Editing a nanobody against a Rhizobium multi-ubiquitin domain protein

The starting design is a 112-residue nanobody set against a multi-ubiquitin domain-containing protein from an unclassified Rhizobium, possibly just one domain of it. Every structure and binding verdict here comes from computation rather than experiment.

Target: MTETGTANEHGNEKEQAMTRHLENADGQGQILIGERLSPVAYQVSVEEIDGRYQASVSLHAPRDWLLKQGFKSRATLILANGDRTDVGHDGPVDIGDNVSVILSGAPQSFDDQASLVEKFPELKLGEA

Starting binder: EVQLVESGGGLVQAGGSLRLSCVASGISSSLKYAAWYRQPPGNERDWVATILGGVPMYADSVKGRFTVSRDNAKNTLYLQMNSLEPEDTATYYCWDERNEIWGQGTLVTVSS

The two are predicted to dock like this:
């Protein structure tokens, strides 16, 4: 079998996004499935894109636990700061999925670090 | 390479206790996101307990009897198993979520 790869890095400089990863942080919150709240850890990943900030939340949950909770495809995550955000899996979860399932939220944009840290106080940004 | 080594299994009478350990070695292994599974003889591998960034979760069948914990200094995941029942007989496996690897397993046999 033959593998063919093409490395063609051509970009218009004024259209190239300036993206860099800033931080991964752990948060502790709760996940609401149906009427049940359960403690959960989640991860916040922060990217800087063209001078703005994008934060993404995700969490790992055991497949079998999700199934026993009656999880379909989406749930509400209550963040450490108390805010609610939607998280989900692409399609229904079933016995054929990996033993650990990733639930993800839509990326959220922020204009400055102050608003970002207010939403995610678990971030350290600039603390080195 | 990351490797997981379980230990602490053995033969125990019903009502007894065992403490399982899972030691991770290699680059970047922390067991911060990790779990215990078990495979009873002739059955599929069942979820037992998970620890996700310090947050423990348990299967209903073991809640109140088993405790999962992690020792940061020793890079070790523990499963304290109390009030053992014959139905807890299984090979117990450690799972590292970050590296997506299984350990080799440690056999627990609970006699009635």
């Amino acid at each position: 079998m033959t593998e063919t790869g093409t490395a063609n890095e051509h970009g218009n400089e004024k259209e190239q996004a300036m993206t860099r990863h800033l931080e991964n942080a752990d948060g502790q919150g709760q996940i609401l499935i149906g009427e049940r709240l359960s403690p959960v850890a989640y991860q916040v990943s922060v990217e800087e894109i063209d001078g703005r900030y994008q934060a993404s939340v995700s969490l790992h949950a055991p497949r079998d636990w999700l199934l026993k909770q009656g999880f379909k495809s989406r749930a509400t995550l209550i963040l450490a700061n108390g805010d609610r955000t939607d998280v989900g899996h692409d399609g229904p979860v079933d016995i054929g999925d990996n033993v650990s399932v990733i639930l993800s939220g839509a990326p959220q944009s922020f204009d400055d670090q102050a608003s970002l840290v207010e939403k995610f106080p678990e971030l350290k940004l600039g603390e080195a | 390479e990351v490797q997981l080594v379980e230990s602490g299994g053995g033969l125990v009478q019903a009502g007894g206790s065992l403490r399982l350990s899972c030691v991770a070695s290699g680059i970047s292994s922390s067991l911060k996101y990790a779990a215990w599974y078990r495979q009873p003889p002739g059955n599929e591998r069942d979820w037992v307990a998970t620890i996700l960034g310090g947050v423990p979760m348990y299967a209903d069948s073991v809640k109140g009897r088993f405790t999962v914990s992690r020792d940061n200094a020793k890079n070790t995941l523990y499963l304290q198993m109390n009030s053992l029942e014959p139905e807890d007989t299984a090979t117990y496996y450690c799972w590292d979520e970050r590296n997506e690897i299984w350990g080799q397993g440690t056999l627990v046999t609970v006699s009635s």

Residues are numbered sequentially along each chain, not by an antibody scheme. The binder lies across the target's strands and a neighboring helix. In CDR1, K32 forms a salt bridge and Y33 a hydrogen bond with target D26. In CDR2, V55 rests against target Q28, P39, V40 and A41, and L52 against target H60. Binder W47, T50 and M57 cover target P62, with W47 and M57 also reaching the helix at W65. Binder Y37, W95 and W102 surround the target's loop residue V99, while E97 in CDR3 hydrogen-bonds to target H60 and S100.

Each candidate edits the baseline, the best design so far, and is compared with it.

Candidate 1 makes S29->G in CDR1 and G53->R in CDR2. S29 has no lasting target contact, and G53 only grazes target Q28 and A41. What does this pair do?

Prediction: The candidate ranks lower and cannot be placed reliably on the target. Arginine may be awkward beside the small, nonpolar A41, or glycine may loosen CDR1.

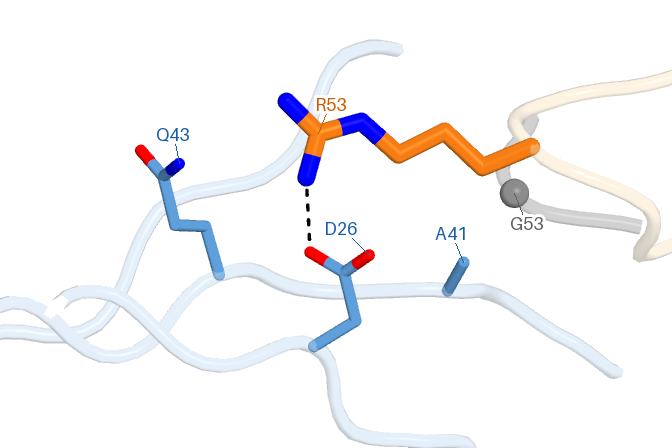
G53->R is shown near target D26, A41 and Q43, with the old side chain gray, the new one orange and target residues blue. Here and below, any dashes link polar atoms that lie close in one sampled model; the description keeps to bonds found in a majority of the models.

Candidate 2 combines V55->F and M57->G in CDR2. V55 sits against target Q28 and P39 to A41, and M57 against target P62 and W65. How does enlarging one and shrinking the other fare?

Prediction: It is predicted to bind worse, with an uncertain pose. The ring may crowd the strand, and glycine gives up a nonpolar side chain, so either could be responsible.

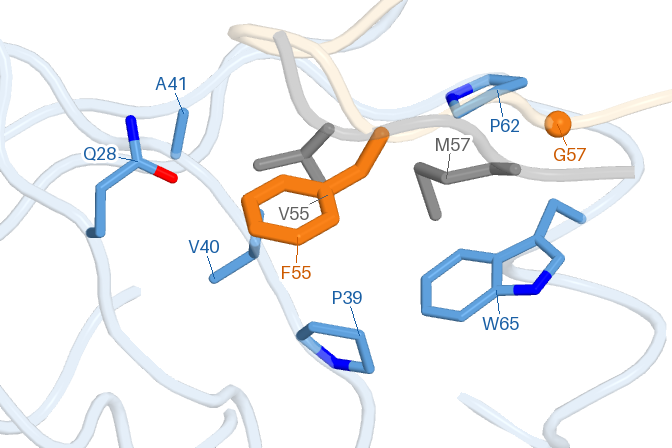
V55->F and M57->G appear with target Q28, P39, V40, A41, P62 and W65.

Candidate 3 brings T50->D, L52->V and Y58->D to CDR2. T50 touches target P62 and L52 target H60, while Y58 has no regular partner. What is the effect?

Prediction: This one is inferior by the score, and no dependable pose emerges. Burying aspartate against proline is one plausible cost among the three edits.

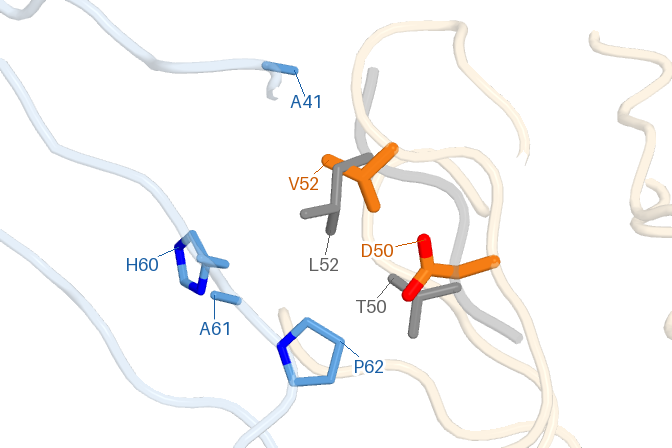
T50->D and L52->V are laid onto the baseline pose near target A41, H60, A61 and P62.

Candidate 4 pairs Y33->N with T50->D. Y33 hydrogen-bonds to target D26, and T50 lies against target P62. How do these polar replacements compare?

Prediction: They rank worse, leaving the placement unresolved. Asparagine may be too short to reach D26, and the aspartate is again suspect, though it is never tested alone.

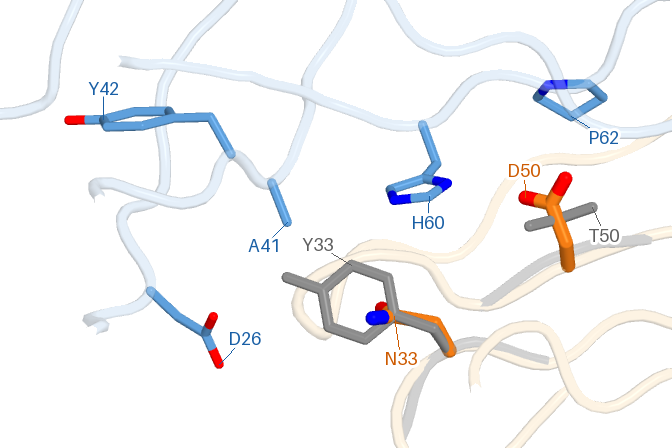
Y33->N and T50->D are overlaid on the baseline pose with target D26, A41, Y42, H60 and P62.

Candidate 5 makes only V55->P, at the valine resting on target Q28, P39, V40 and A41. How does another small nonpolar residue do here?

Prediction: Proline ranks lower and yields no trustworthy pose. It restricts the backbone and removes an amide hydrogen, which may distort CDR2 where it meets the strand.

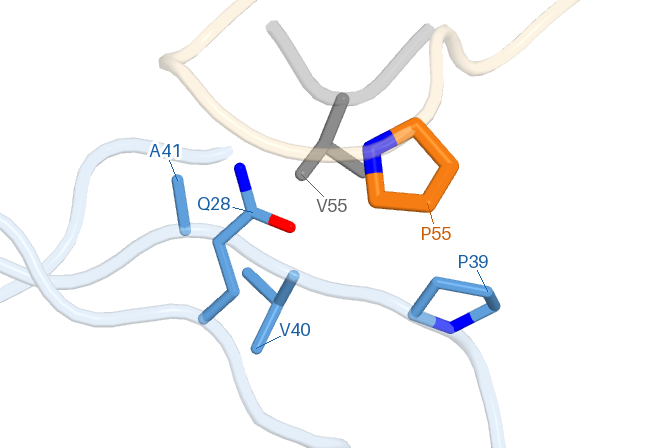
V55->P is laid onto the baseline pose beside target Q28, P39, V40 and A41.

Candidate 6 makes S28->G in CDR1 and G53->L in CDR2. Binder S28 has no stable contact, and G53 skims target Q28 and A41. Where does this pair rank?

Prediction: It ranks higher and becomes the baseline. L53 lies against target D26 and A41 and makes a backbone hydrogen bond to target Q28, while G28 stays out of contact. E97 fits closer to target S100, although Y33 loses its bond to D26. Leucine probably fills unused space, but the two edits are not separated.

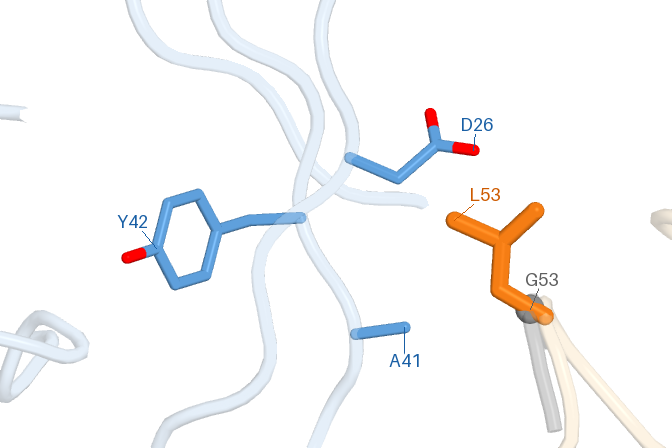
G53->L is shown with target D26, A41 and Y42.

Candidate 7 combines L53->W with R98->D and E100->Q in CDR3. L53 contacts target D26, Q28 and A41, while binder R98 and E100 just brush target Q43 and N98, respectively. What follows?

Prediction: It ranks far worse, with no reliable pose. Tryptophan may overfill the leucine's space, or the new aspartate may repel target D26.

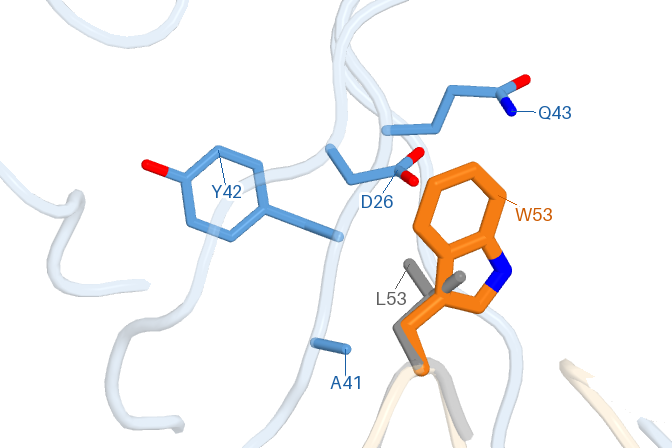
L53->W is overlaid on the baseline pose near target D26, A41, Y42 and Q43.

Candidate 8 makes S29->G, L53->R and V55->I. S29 is out of contact, L53 meets target D26, Q28 and A41, and V55 meets target Q28, P39 and V40. How does it compare?

Prediction: Binding is predicted to be far worse, and the pose is uncertain. The nearby acid D26 might seem to invite arginine, but this patch may prefer a compact nonpolar group. Both candidates with R53 also carry G29, so the cause stays open.

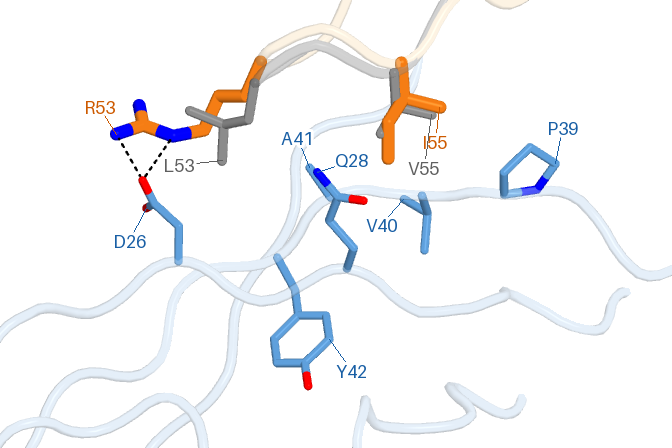
V55->I and L53->R appear with target D26, Q28, P39, V40, A41 and Y42.

Candidate 9 makes Y33->L and E97->P. Both original residues lie against target H60, and E97 hydrogen-bonds to it and to target S100. What happens with nonpolar side chains here?

Prediction: The design ranks far lower and has no convincing placement. Neither new side chain can hydrogen-bond, and proline may also bend CDR3.

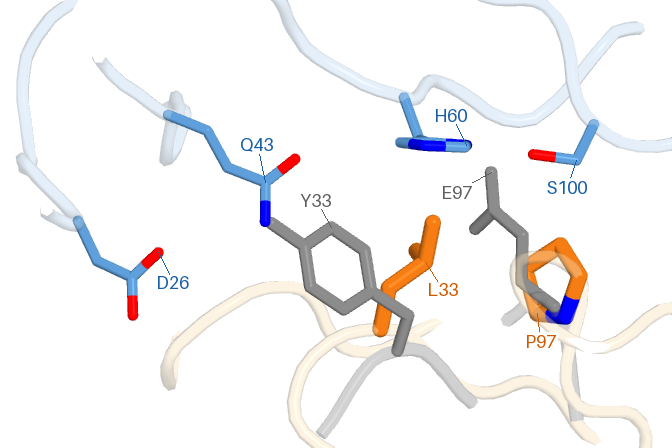
E97->P and Y33->L are shown with target D26, Q43, H60 and S100.

Candidate 10 makes Y58->Q alone, at a tyrosine that only grazes target W65. Does the edit matter?

Prediction: The candidate is inferior by the score, and Q58 has no lasting target contact. So small a contact change explains little, though the ring might help support CDR2.

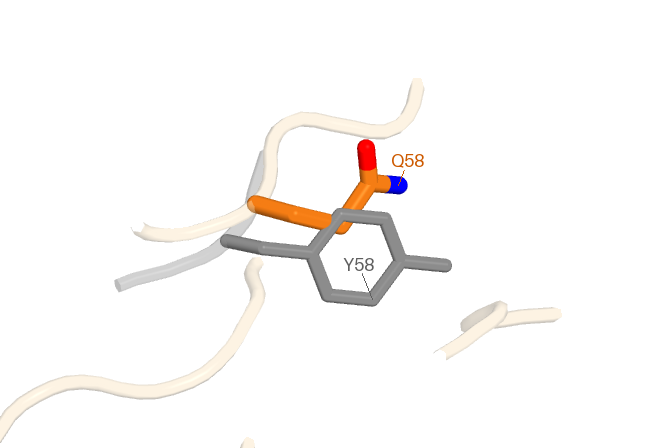
Y58->Q is shown with no target residue close enough to draw.

Candidate 11 makes V55->Y, where valine meets target Q28, P39 and V40. How does an aromatic ring fare there?

Prediction: It ranks worse, without a settled pose. Proline and tyrosine each lose as single edits, and the combinations containing phenylalanine or isoleucine lose too, suggesting a close fit to valine's size and shape.

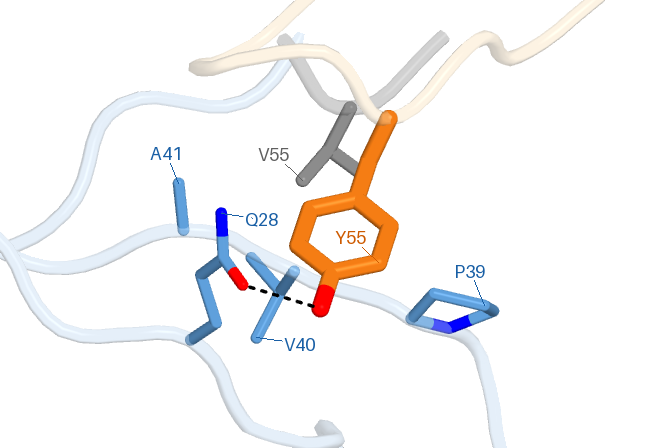
V55->Y appears beside target Q28, P39, V40 and A41.

Candidate 12 joins Y58->F to E97->L. Y58 brushes target W65, and E97 hydrogen-bonds to target H60 and S100. What comes of removing these polar groups?

Prediction: The pair is predicted to bind far worse and cannot be positioned with confidence. Losing the glutamate's hydrogen bonds is the more obvious explanation.

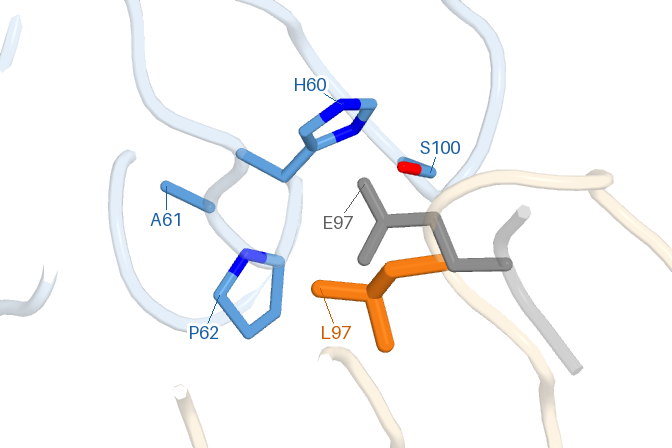
E97->L is shown with target H60, A61, P62 and S100.

Candidate 13 makes E97->L by itself, replacing the same partner of target H60 and S100. What is the result with Y58 intact?

Prediction: It ranks lower, again with an uncertain pose. This edit alone is therefore costly, probably because histidine and serine need a polar partner. The larger drop in candidate 12 hints that Y58->F adds a cost there.

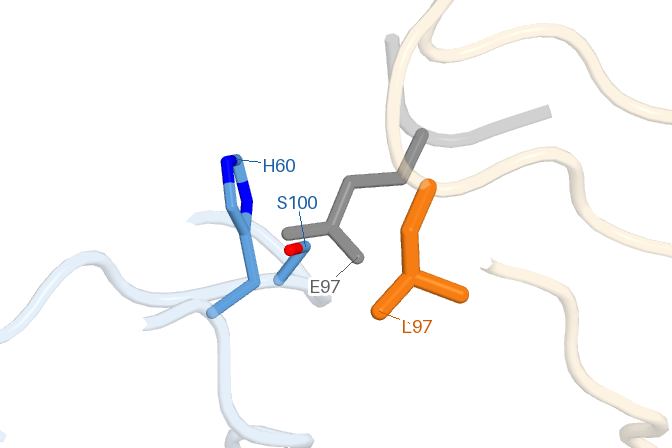
E97->L appears beside target H60 and S100.

Candidate 14 makes G54->E in CDR2, at a glycine with no regular target contact. How does adding an acidic side chain play out?

Prediction: It is superior by the score and is carried forward. E54 takes over from L53 in making a backbone hydrogen bond to target Q28. Y33 regains its bond to target D26, while E97 loses some packing against target S100. The gain may reflect a reseated loop more than the charge itself.

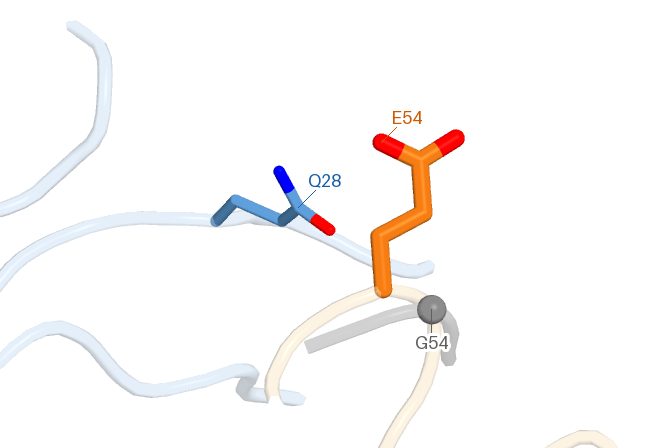
G54->E is shown with target Q28.

Candidate 15 makes E100->R in CDR3, where the binder's glutamate now has no lasting contact. What does reversing the charge do?

Prediction: This candidate is predicted to bind better and becomes the baseline. Binder R100 hydrogen-bonds to target S100 and E54 settles against target Q28, though W47 loses contact with target D64. Arginine offers reach and hydrogen-bond donors, and its charge may suit the nearby target D97.

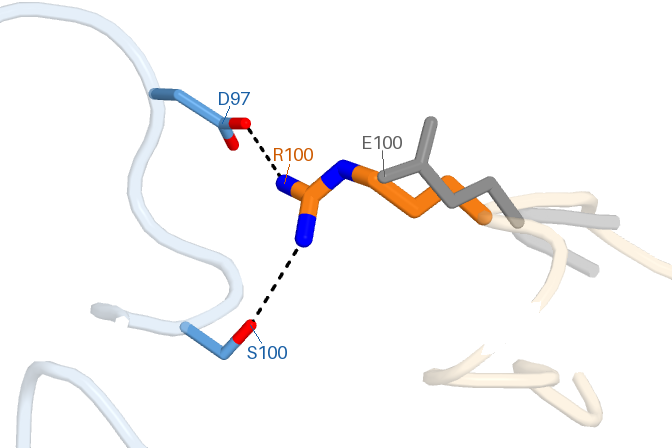
Binder E100->R appears with target D97 and S100.

Candidate 16 makes L52->A, L53->G and P56->E in CDR2. L52 now only skims target A41 and H60, L53 rests on target D26, Q28 and A41, and P56 has no regular partner. How does this loop fare?

Prediction: It ranks far lower. A52 just brushes A41, and G53 and E56 make no stable contact. Three other contacts vanish: T50 with target P62, E54's backbone bond to target Q28, and R98's salt bridge with target D26. New contacts from V55 to target A41 and R100 to the target's S100 backbone do not compensate. The leucines probably brace this edge of the interface.

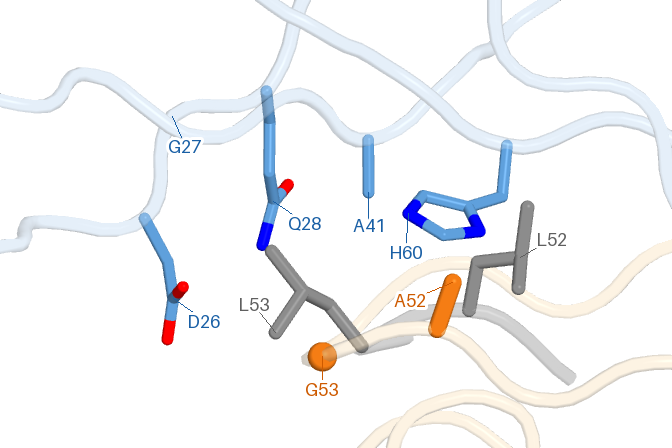
L53->G and L52->A are shown with target D26, G27, Q28, A41 and H60.

Candidate 17 makes R98->K in CDR3, where arginine forms a salt bridge with target D26. Does the type of positive side chain matter?

Prediction: It ranks about the same, and the baseline keeps R98. K98 holds no steady contact and E54 loses its packing against target Q28, so that salt bridge seems to contribute little.

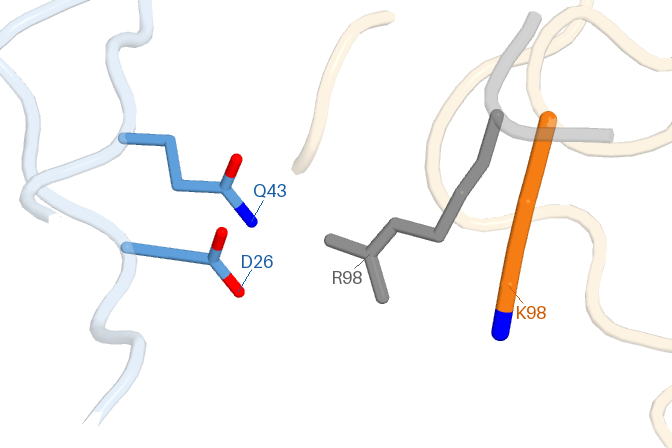
R98->K appears with target D26 and Q43.

Candidate 18 makes S29->A and S30->N in CDR1 and P56->L in CDR2. None of the three original residues has a lasting target contact. What is the outcome?

Prediction: The candidate ranks better and is kept. The new residues also stay out of steady contact, so the contacts do not explain the gain. An effect on loop shape is possible, but no single edit can be credited.

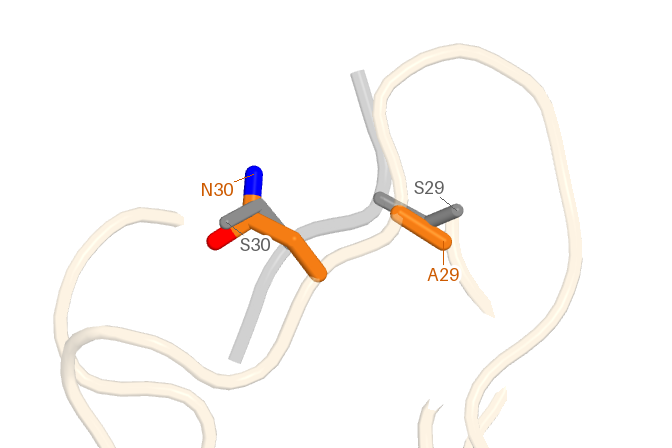
S29->A and S30->N are shown with no target residue near enough to draw.

Candidate 18 is the best design overall, ranking far better than the start, with a confidently predicted interface. It carries S28->G, S29->A, S30->N, G53->L, G54->E, P56->L and E100->R.

Final binder: EVQLVESGGGLVQAGGSLRLSCVASGIGANLKYAAWYRQPPGNERDWVATILLEVLMYADSVKGRFTVSRDNAKNTLYLQMNSLEPEDTATYYCWDERNRIWGQGTLVTVSS

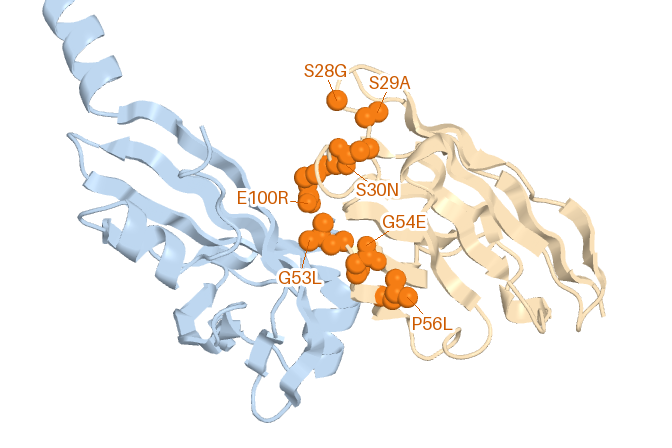
The final complex shows the target in pale blue and the binder in pale orange, with side chains that differ from the start as orange spheres.

Against this target, the predictions favor a medium-sized nonpolar side chain, leucine, at binder position 53 over target D26, Q28 and A41. Beside it, they favor E54 with its backbone bond to target Q28, and V55 against target P39 and V40. In CDR3, they favor polar partners for target S100, namely E97 and R100. Binder Y33 bonds to target D26 and lies against Q43 and H60.

The final model also keeps W47, T50 and M57 over target P62 and W65 and the aromatic Y37, W95 and W102 around target V99, and binder D60 forms a salt bridge with target K68. None of these is tested alone.

The predictions most directly disfavor proline or tyrosine at binder position 55, leucine at 97 and glutamine at 58. On the weaker evidence of combined edits, they also disfavor aspartate at 50, shorter side chains at 33, 52 or 57, and arginine, tryptophan or a return to glycine at 53.